# Mutating an antibody Fv against a hotdog domain-containing protein

The target was a hotdog domain-containing protein from Nocardiaceae: MYRATLPLTHRPARDGSAVEAAHVPAYLALELASQAWADALSHASAGRLTAMDVMIVNVTSNFSRELLVGVADVEVSVTKVGRSSFSVDVAIDQHGERAALASFTLVRVVDGSASALTEDHRRVLDTLR

The starting antibody Fv comprised heavy-chain and light-chain variable domains: VH: QVQLQESGPGLVKPSETLSLTCTVSGFLDAFSVIHWVRQAPGKGLEWLGVITLAGFTNYNTPFTSRLTISVDTSKNQFSLKLSSVTAADTAVYYCARSRMFPLDHWGQGTLVTVSS VL: EIVLTQSPDFQSVTPKEKVTITCRASQSVLLFLHWYQQKPDQSPKLLIKHAITLESGIPSRFSGSGSGTDFTLTINSLEAEDAATYYCQQYYGYPLTFGQGTKLEIK

The predicted pose of the binder on its target:
């Protein structure tokens, strides 16, 4: 299980100005969640299994509290491991309260094709359970 | 408290292999990784590579052909071997731990001089 | 490879002054930028993690700011003990890289 504290901030508006709202839209929270599992994979594998090695084939999410500009505590865990795919849950907490849970299904891809996870990949994913 | 200590010969002849050990006392969890960083006299910090407890490594590009990092988890010992050394490899060598990306615990460093 | 460029390389400063040190990355590293202090004949010590978060036990006169490519380390009221070399370091992509360092001396 991987844990980190990450910033949760707005992108600049299309005219380059800062967005001043305290509320963070759900799509930016999903971007944070994607960064979190990508970081977890890279850290646990010393860069041998990264976001460039996988494709997202499904995302489900629940938002239970308003997300605010600031920092968020994220927890990444692997929940299922298949032949070429695996599932990752990303929990997002703010101020000690659960704000979101996103579940990703990821497929290993080599040269554009789904490819079986190696034994080394399975060992990495086991450290994240 | 996690503590790291580097050990090994302080003098190595050119063309030989530099060999160091990092001994870690205290708890290392599954997310703990060990980095090797060096610093030539009067110069900045240079990242050499990293190893996970599962044995996965990543090496800085100039060192990929000469560098081997390994782990003995039964002894909490991490080894660095750098082959075919020259005077340019004279430096203080550090091992450091990371759990959440920053290098939060560093050894005291050991000077290795490459000289005839 | 992500190159980190610090500025200035060297600065001589008076106690109680505000000091700023910058670090520019050759590409975005998001917030995976960390600051270390190295006093003479000592190993580096982590000061600030993830660009903005002060490490436990570090005096509150230290702070960090920035994201993406431009980062700043600030010492709000310099103490004599802050004479050291300061390094930024990115852990966004492999290989990990350090800035060239900024040496602070006290006048």
């Amino acid at each position: 299980m991987y844990r980190a504290t990450l910033p949760l901030t707005h992108r600049p508006a299309r005219d380059g100005s800062a967005v001043e709202a305290a509320h963070v839209p759900a799509y930016l929270a999903l971007e944070l969640a994607s960064q979190a599992w990508a970081d977890a994979l890279s850290h646990a594998s010393a860069g041998r299994l990264t976001a460039m090695d996988v494709m997202i084939v499904n995302v489900t999410s629940n938002f239970s509290r308003e997300l605010l500009v600031g920092v968020a505590d994220v927890e990444v865990s692997v929940t299922k491991v298949g032949r070429s795919s695996f599932s990752v849950d990303v929990a997002i907490d703010q101020h000690g309260e659960r704000a979101a849970l996103a579940s990703f299904t990821l497929v290993r891809v080599v040269d554009g094709s789904a490819s079986a996870l190696t034994e080394d990949h399975r060992r990495v994913l086991d450290t994240l359970r | 408290q996690v503590q790291l200590q580097e050990s090994g010969p302080g003098l190595v002849k050119p063309s030989e292999t530099l060999s160091l050990t990092c001994t870690v006392s205290g708890f290392l969890d599954a997310f703990s990784v060990i980095h090797w960083v060096r610093q030539a006299p009067g110069k900045g910090l240079e990242w050499l590579g990293v190893i996970t407890l599962a044995g996965f490594t990543n090496y800085n590009t100039p060192f990929t052909s000469r560098l081997t990092i390994s782990v003995d988890t039964s002894k909490n010992q991490f080894s660095l071997k750098l082959s075919s050394v020259t005077a340019a490899d004279t430096a203080v060598y550090y091992c450091a731990r990371s759990r959440m990306f920053p290098l939060d615990h560093w050894g005291q460093g050991t000077l290795v001089t490459v000289s005839s | 490879e992500i190159v980190l460029t610090q500025s200035p390389d060297f600065q001589s400063v008076t106690p109680k002054e505000k000091v700023t040190i910058t670090c520019r990355a050759s590409q975005s590293v998001l917030l995976f930028l960390h600051w270390y202090q190295q006093k003479p004949d000592q190993s580096p010590k982590l000061l600030i993690k993830h660009a903005i978060t002060l490490e436990s036990g570090i005096p509150s006169r230290f702070s960090g700011s920035g994201s993406g490519t431009d980062f700043t380390l600030t010492i709000n009221s310099l103490e004599a003990e802050d004479a050291a070399t300061y390094y930024c370091q990115q852990y966004y992509g492999y290989p990990l890289t350090f800035g060239q360092g900024t040496k602070l001396e006290i006048k």

The site centered on a target helix bearing Asp39 and His43 and the following loop, Ala46 to Arg48. It was flanked by the target's N-terminal strand and a C-terminal helix bearing Arg123. Heavy-chain loops reached all these elements, while light-chain loops lay against target Leu6, Pro7, Gln35, Asp39, Ala46 and Gly47.

All structures and binding outcomes here were computational estimates, and none was measured. Residues are numbered sequentially along each chain, without an antibody numbering scheme. Each variant was made from the best design so far, called the incumbent, and compared with it.

## 1. Heavy-chain alanine 54 to isoleucine

Mutating heavy-chain alanine 54 to isoleucine gave a predicted gain, and the variant became the incumbent. Alanine, in CDR-H2, had offered only a backbone hydrogen bond to target Arg123. Isoleucine kept that bond and packed against target Arg123 and Thr127, although heavy-chain Phe56 lost its contact with Arg123. The larger side chain probably covered helix surface that alanine could not reach.

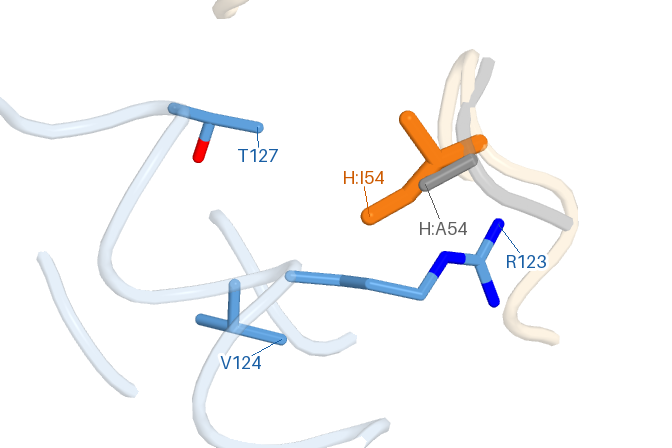
Heavy-chain alanine 54 (gray) to isoleucine (orange), with target Arg123, Val124 and Thr127 (blue). These views use one predicted model apiece and draw its polar contacts as dashes; the discussion ignores those that don't recur across predictions.

## 2. Heavy-chain asparagine 58 to aspartate

The variant with heavy-chain asparagine 58 changed to aspartate was far inferior by the score and was discarded. This CDR-H2 asparagine had rested on target Ala46 and hydrogen-bonded to its backbone. With aspartate, the antibody could not be placed reliably. A plausible reason is that the amide donated a hydrogen bond, which a carboxylate of similar shape cannot do.

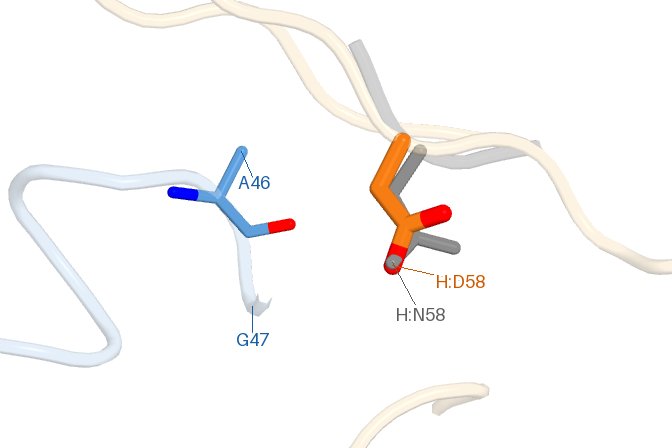
Heavy-chain asparagine 58 to aspartate, beside target Ala46 and Gly47.

## 3. Heavy-chain methionine 100 to serine

Changing heavy-chain methionine 100 to serine produced a large predicted gain and was carried forward. In CDR-H3, methionine had contacted target Ala4, whereas serine lay against both Tyr2 and Ala4. Light-chain His50 also gained a hydrogen bond to the backbone of target Thr5. Removing bulk may have let both chains settle against the N-terminal strand.

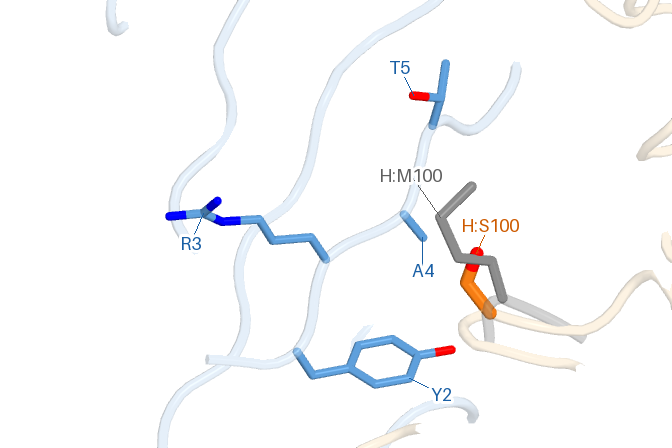
Heavy-chain methionine 100 to serine, with target Tyr2, Arg3, Ala4 and Thr5.

## 4. Light-chain tyrosine 94 to threonine

Mutation of light-chain tyrosine 94 to threonine was expected to hurt severely, so the incumbent stood. The CDR-L3 tyrosine had covered target Ala46 and Gly47, and no dependable binding arrangement emerged without it. Such small residues leave backbone exposed, which probably suited a broad ring better than a short, branched side chain.

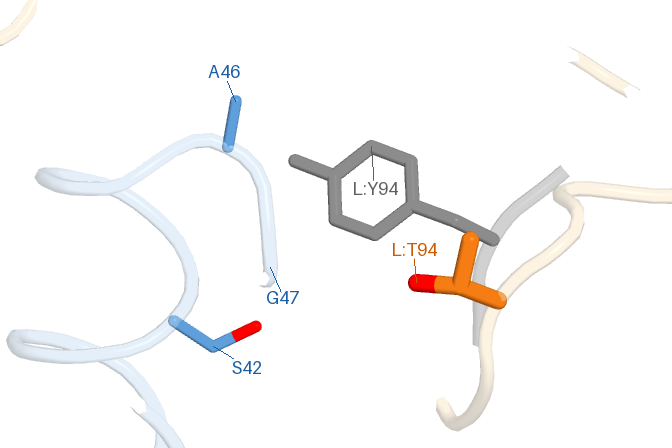
Light-chain tyrosine 94 to threonine, near target Ser42, Ala46 and Gly47.

## 5. Light-chain tyrosine 94 to serine

With light-chain tyrosine 94 changed to serine, the antibody was much less likely to bind, by the model, and tyrosine stayed. Its position on the target was again uncertain. Serine lacks threonine's branch, so branching alone could not explain both losses. The likelier cause was removal of the ring from target Ala46 and Gly47.

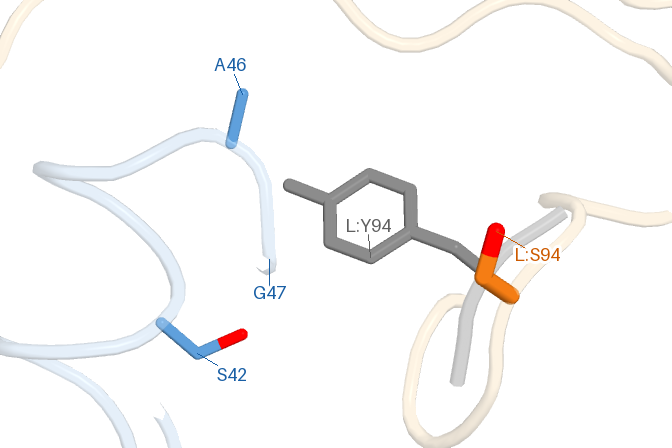
Light-chain tyrosine 94 to serine, superimposed on the incumbent's pose, with target Ser42, Ala46 and Gly47.

## 6. Heavy-chain isoleucine 54 to glutamate and light-chain histidine 50 to methionine

Combining heavy-chain isoleucine 54 to glutamate with light-chain histidine 50 to methionine gave a predicted loss, and neither was kept. Isoleucine had packed against target Arg123, Val124 and Thr127, but glutamate only grazed that helix and lost the backbone bond to Arg123. In CDR-L2, methionine retained contact with target Pro7 but gave up histidine's Leu6 contact and Thr5 hydrogen bond. Bonds around target His43 also rearranged. Either mutation could have been responsible.

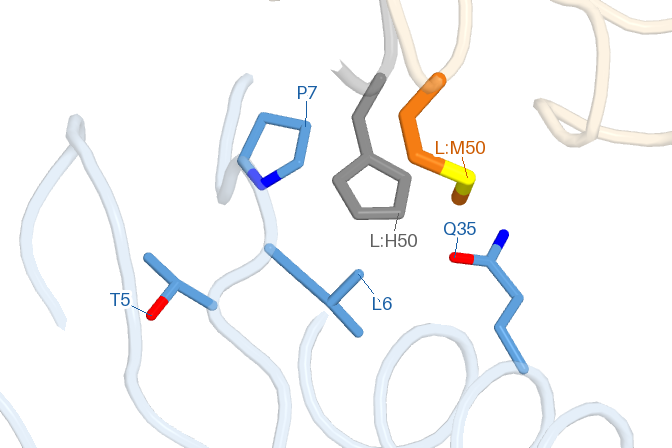
Light-chain histidine 50 to methionine, with target Thr5, Leu6, Pro7 and Gln35.

## 7. Heavy-chain phenylalanine 31 to asparagine

The variant carrying heavy-chain phenylalanine 31 to asparagine was superior by the score and replaced the incumbent. The CDR-H1 ring had touched target Met1, Tyr2 and Leu128. Asparagine shed that packing and preserved only the backbone hydrogen bond to target His43, so these contacts did not explain the gain.

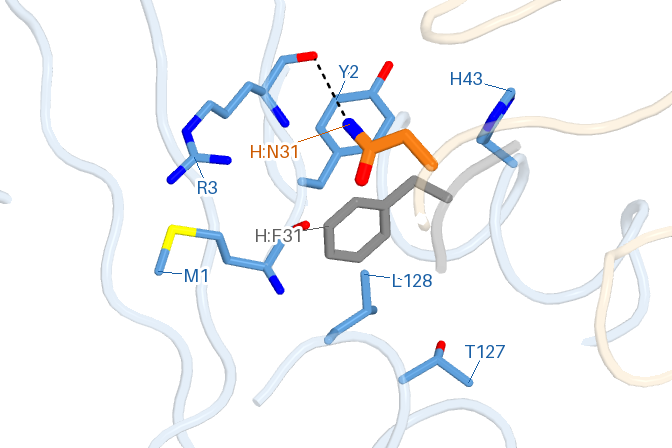
Heavy-chain phenylalanine 31 to asparagine, among target Met1, Tyr2, His43 and Leu128.

## 8. Heavy-chain phenylalanine 56 to leucine and light-chain phenylalanine 32 to lysine

Together, heavy-chain phenylalanine 56 to leucine and light-chain phenylalanine 32 to lysine were expected to make a stronger binder, and both were retained. In CDR-H2, phenylalanine had contacted target Arg48, Asp120 and Val124, whereas leucine sat against Ser45 and Arg48. Heavy-chain Ile54 lost contact with target Thr127.

In CDR-L1, lysine replaced aromatic packing against target Gln35 and Asp39 with a salt bridge to Asp39. Charge pairing is a reasonable explanation, but neither mutation was tested alone.

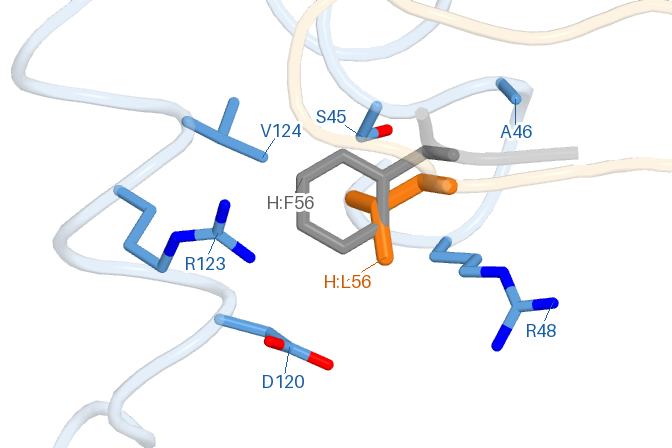
Heavy-chain phenylalanine 56 to leucine, with target Ser45, Arg48, Asp120 and Val124.

## 9. Heavy-chain valine 33 to threonine

Mutating heavy-chain valine 33 to threonine left predicted binding about the same, and valine remained. Both similarly shaped side chains packed against target His43 from CDR-H1. Threonine added a hydrogen bond to it, and heavy-chain Asn31 reached target Leu128. The new bond may merely have repaid the cost of removing water from the hydroxyl.

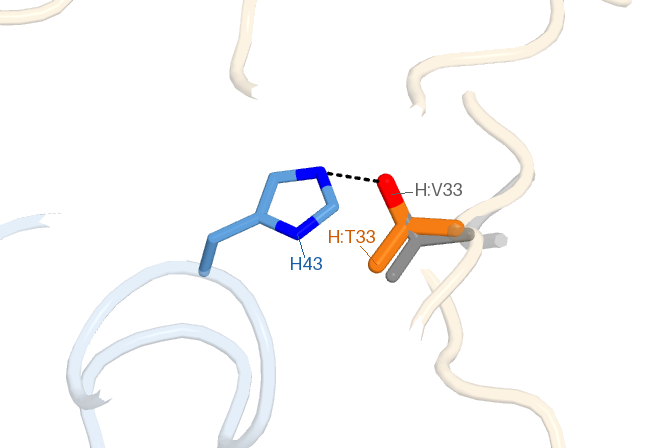
Heavy-chain valine 33 to threonine, beside target His43.

## 10. Heavy-chain arginine 99 to aspartate

Changing heavy-chain arginine 99 to aspartate was expected neither to help nor to hurt, and it was not adopted. The CDR-H3 arginine had only brushed target Tyr2, Arg3 and His43. Aspartate bonded to His43 through its backbone, while heavy-chain Ser98 lost its bond there and heavy-chain Leu56 left target Arg48. Tolerance of a charge reversal suggested that this side chain contributed little.

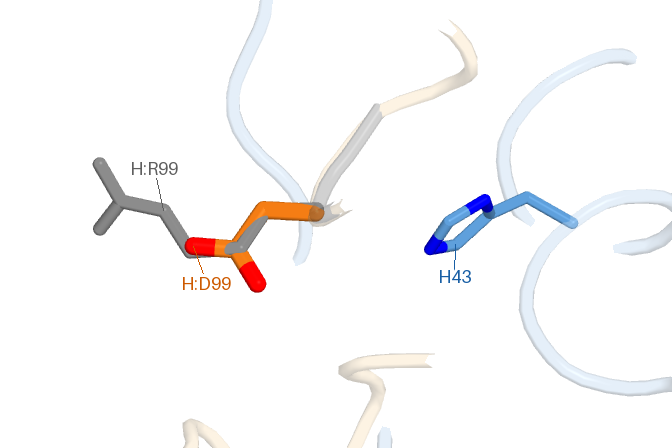
Heavy-chain arginine 99 to aspartate, near target His43.

## 11. Heavy-chain asparagine 31 to histidine

The variant with heavy-chain asparagine 31 changed to histidine was comparable by the score, leaving the incumbent in place. In the incumbent's model, asparagine now hydrogen-bonded to the backbone of target Met1. Histidine traded that bond for packing against target Met1, Tyr2, Thr127 and Leu128, while keeping the backbone bond to His43. As with phenylalanine, broader packing here brought no predicted advantage.

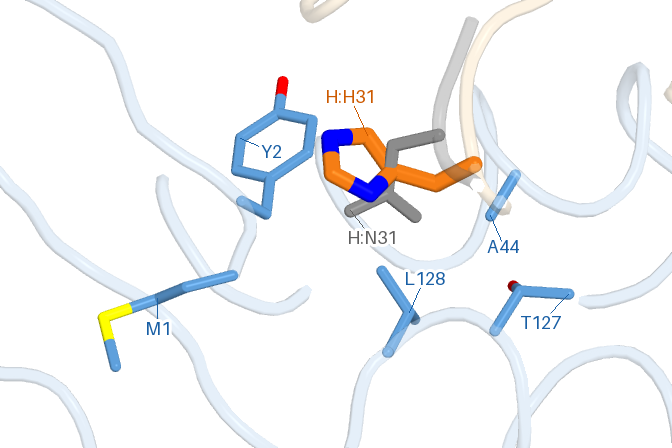
Heavy-chain asparagine 31 to histidine, with target Met1, Tyr2, Thr127 and Leu128.

## 12. Heavy-chain serine 100 to glycine and light-chain tyrosine 94 to threonine

Pairing heavy-chain serine 100 to glycine with light-chain tyrosine 94 to threonine was expected to yield a weaker binder, and the variant was dropped. Serine had made backbone hydrogen bonds to target Tyr2 and His43 and packed against Tyr2 and Ala4, whereas glycine scarcely met the target. Threonine made no consistent contact where tyrosine had covered target Ala46 and Gly47. Because that mutation alone had caused a predicted loss in variant 4, it probably contributed here; glycine's share remained unresolved.

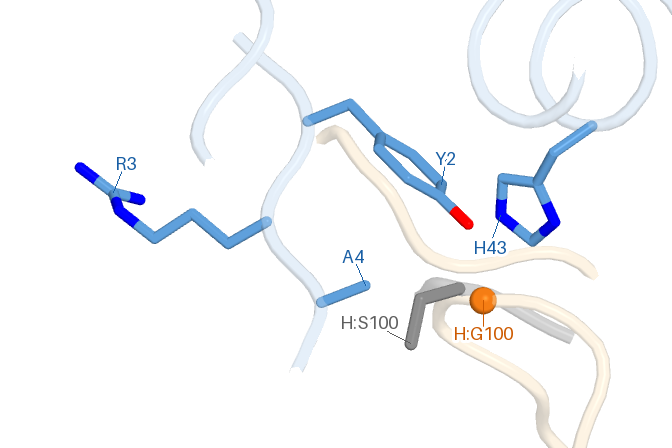
Heavy-chain serine 100 to glycine, with target Tyr2, Arg3, Ala4 and His43.

## 13. Heavy-chain serine 98 to alanine

After mutation of heavy-chain serine 98 to alanine, the antibody was about as likely to bind, by the model, and serine was kept. Removing this CDR-H3 hydroxyl eliminated a hydrogen bond to target His43. The backbone of heavy-chain Arg99 gained a bond to the same residue, perhaps compensating.

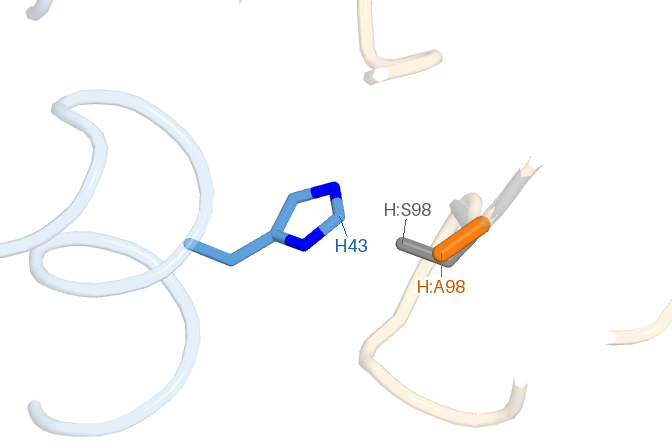
Heavy-chain serine 98 to alanine, beside target His43.

## 14. Heavy-chain phenylalanine 101 to glycine

Changing heavy-chain phenylalanine 101 to glycine brought no clear predicted gain or loss, so the incumbent held. This CDR-H3 residue had lain across target Asp39, Ser42 and His43, with a backbone bond to His43, which glycine only skimmed. Among other shifts, heavy-chain Ile54 regained target Thr127, while heavy-chain Ser100 lost its bond to target Tyr2. The contacts did not explain why so large a change was tolerated.

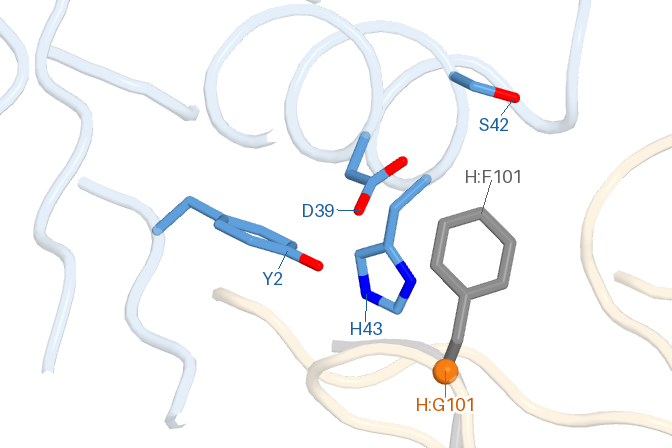
Heavy-chain phenylalanine 101 to glycine, with target Tyr2, Asp39, Ser42 and His43.

## 15. Heavy-chain valine 33 to leucine

Mutation of heavy-chain valine 33 to leucine was roughly neutral by the score and was not carried forward. Leucine packed against target His43 as valine had. Heavy-chain Arg99 came close to the like-charged target Arg3, and heavy-chain Thr52 lost contact with target Ser45. Together with the threonine variant, this suggested that modest packing sufficed at position 33.

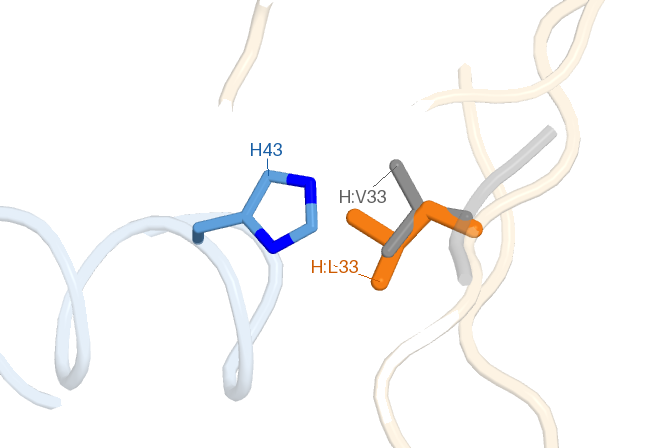
Heavy-chain valine 33 to leucine, beside target His43.

## The final design and what the target favors

The best design was variant 8: VH: QVQLQESGPGLVKPSETLSLTCTVSGFLDANSVIHWVRQAPGKGLEWLGVITLIGLTNYNTPFTSRLTISVDTSKNQFSLKLSSVTAADTAVYYCARSRSFPLDHWGQGTLVTVSS VL: EIVLTQSPDFQSVTPKEKVTITCRASQSVLLKLHWYQQKPDQSPKLLIKHAITLESGIPSRFSGSGSGTDFTLTINSLEAEDAATYYCQQYYGYPLTFGQGTKLEIK

It carried heavy-chain Asn31, Ile54, Leu56 and Ser100 and light-chain Lys32. It was far superior to the start by the score, and its interface was predicted with confidence.

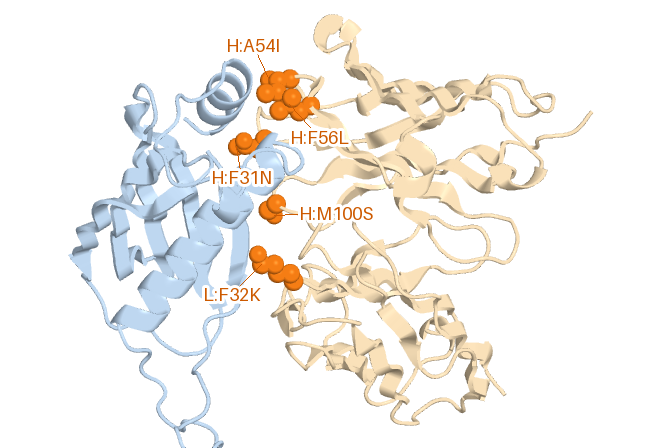
The final complex, with the target in pale blue, the antibody in pale orange and side chains that differ from the start as orange spheres.

The predictions most strongly favored an amide at heavy-chain 58 and an aromatic ring at light-chain 94, both against the target's Ala46 loop, and a small serine at heavy-chain 100 against the N-terminal strand. They also favored hydrophobic isoleucine at heavy-chain 54 beside target Arg123, and a polar residue over phenylalanine at heavy-chain 31. Heavy-chain Leu56 and light-chain Lys32, the latter opposite target Asp39, were supported only as a pair.

Heavy-chain positions 33, 98, 99 and 101, around target His43, tolerated the mutations tried without predicted benefit. The predictions argued against aspartate at heavy-chain 58, methionine at heavy-chain 100, short hydroxyl side chains at light-chain 94, and the combination of heavy-chain Glu54 with light-chain Met50.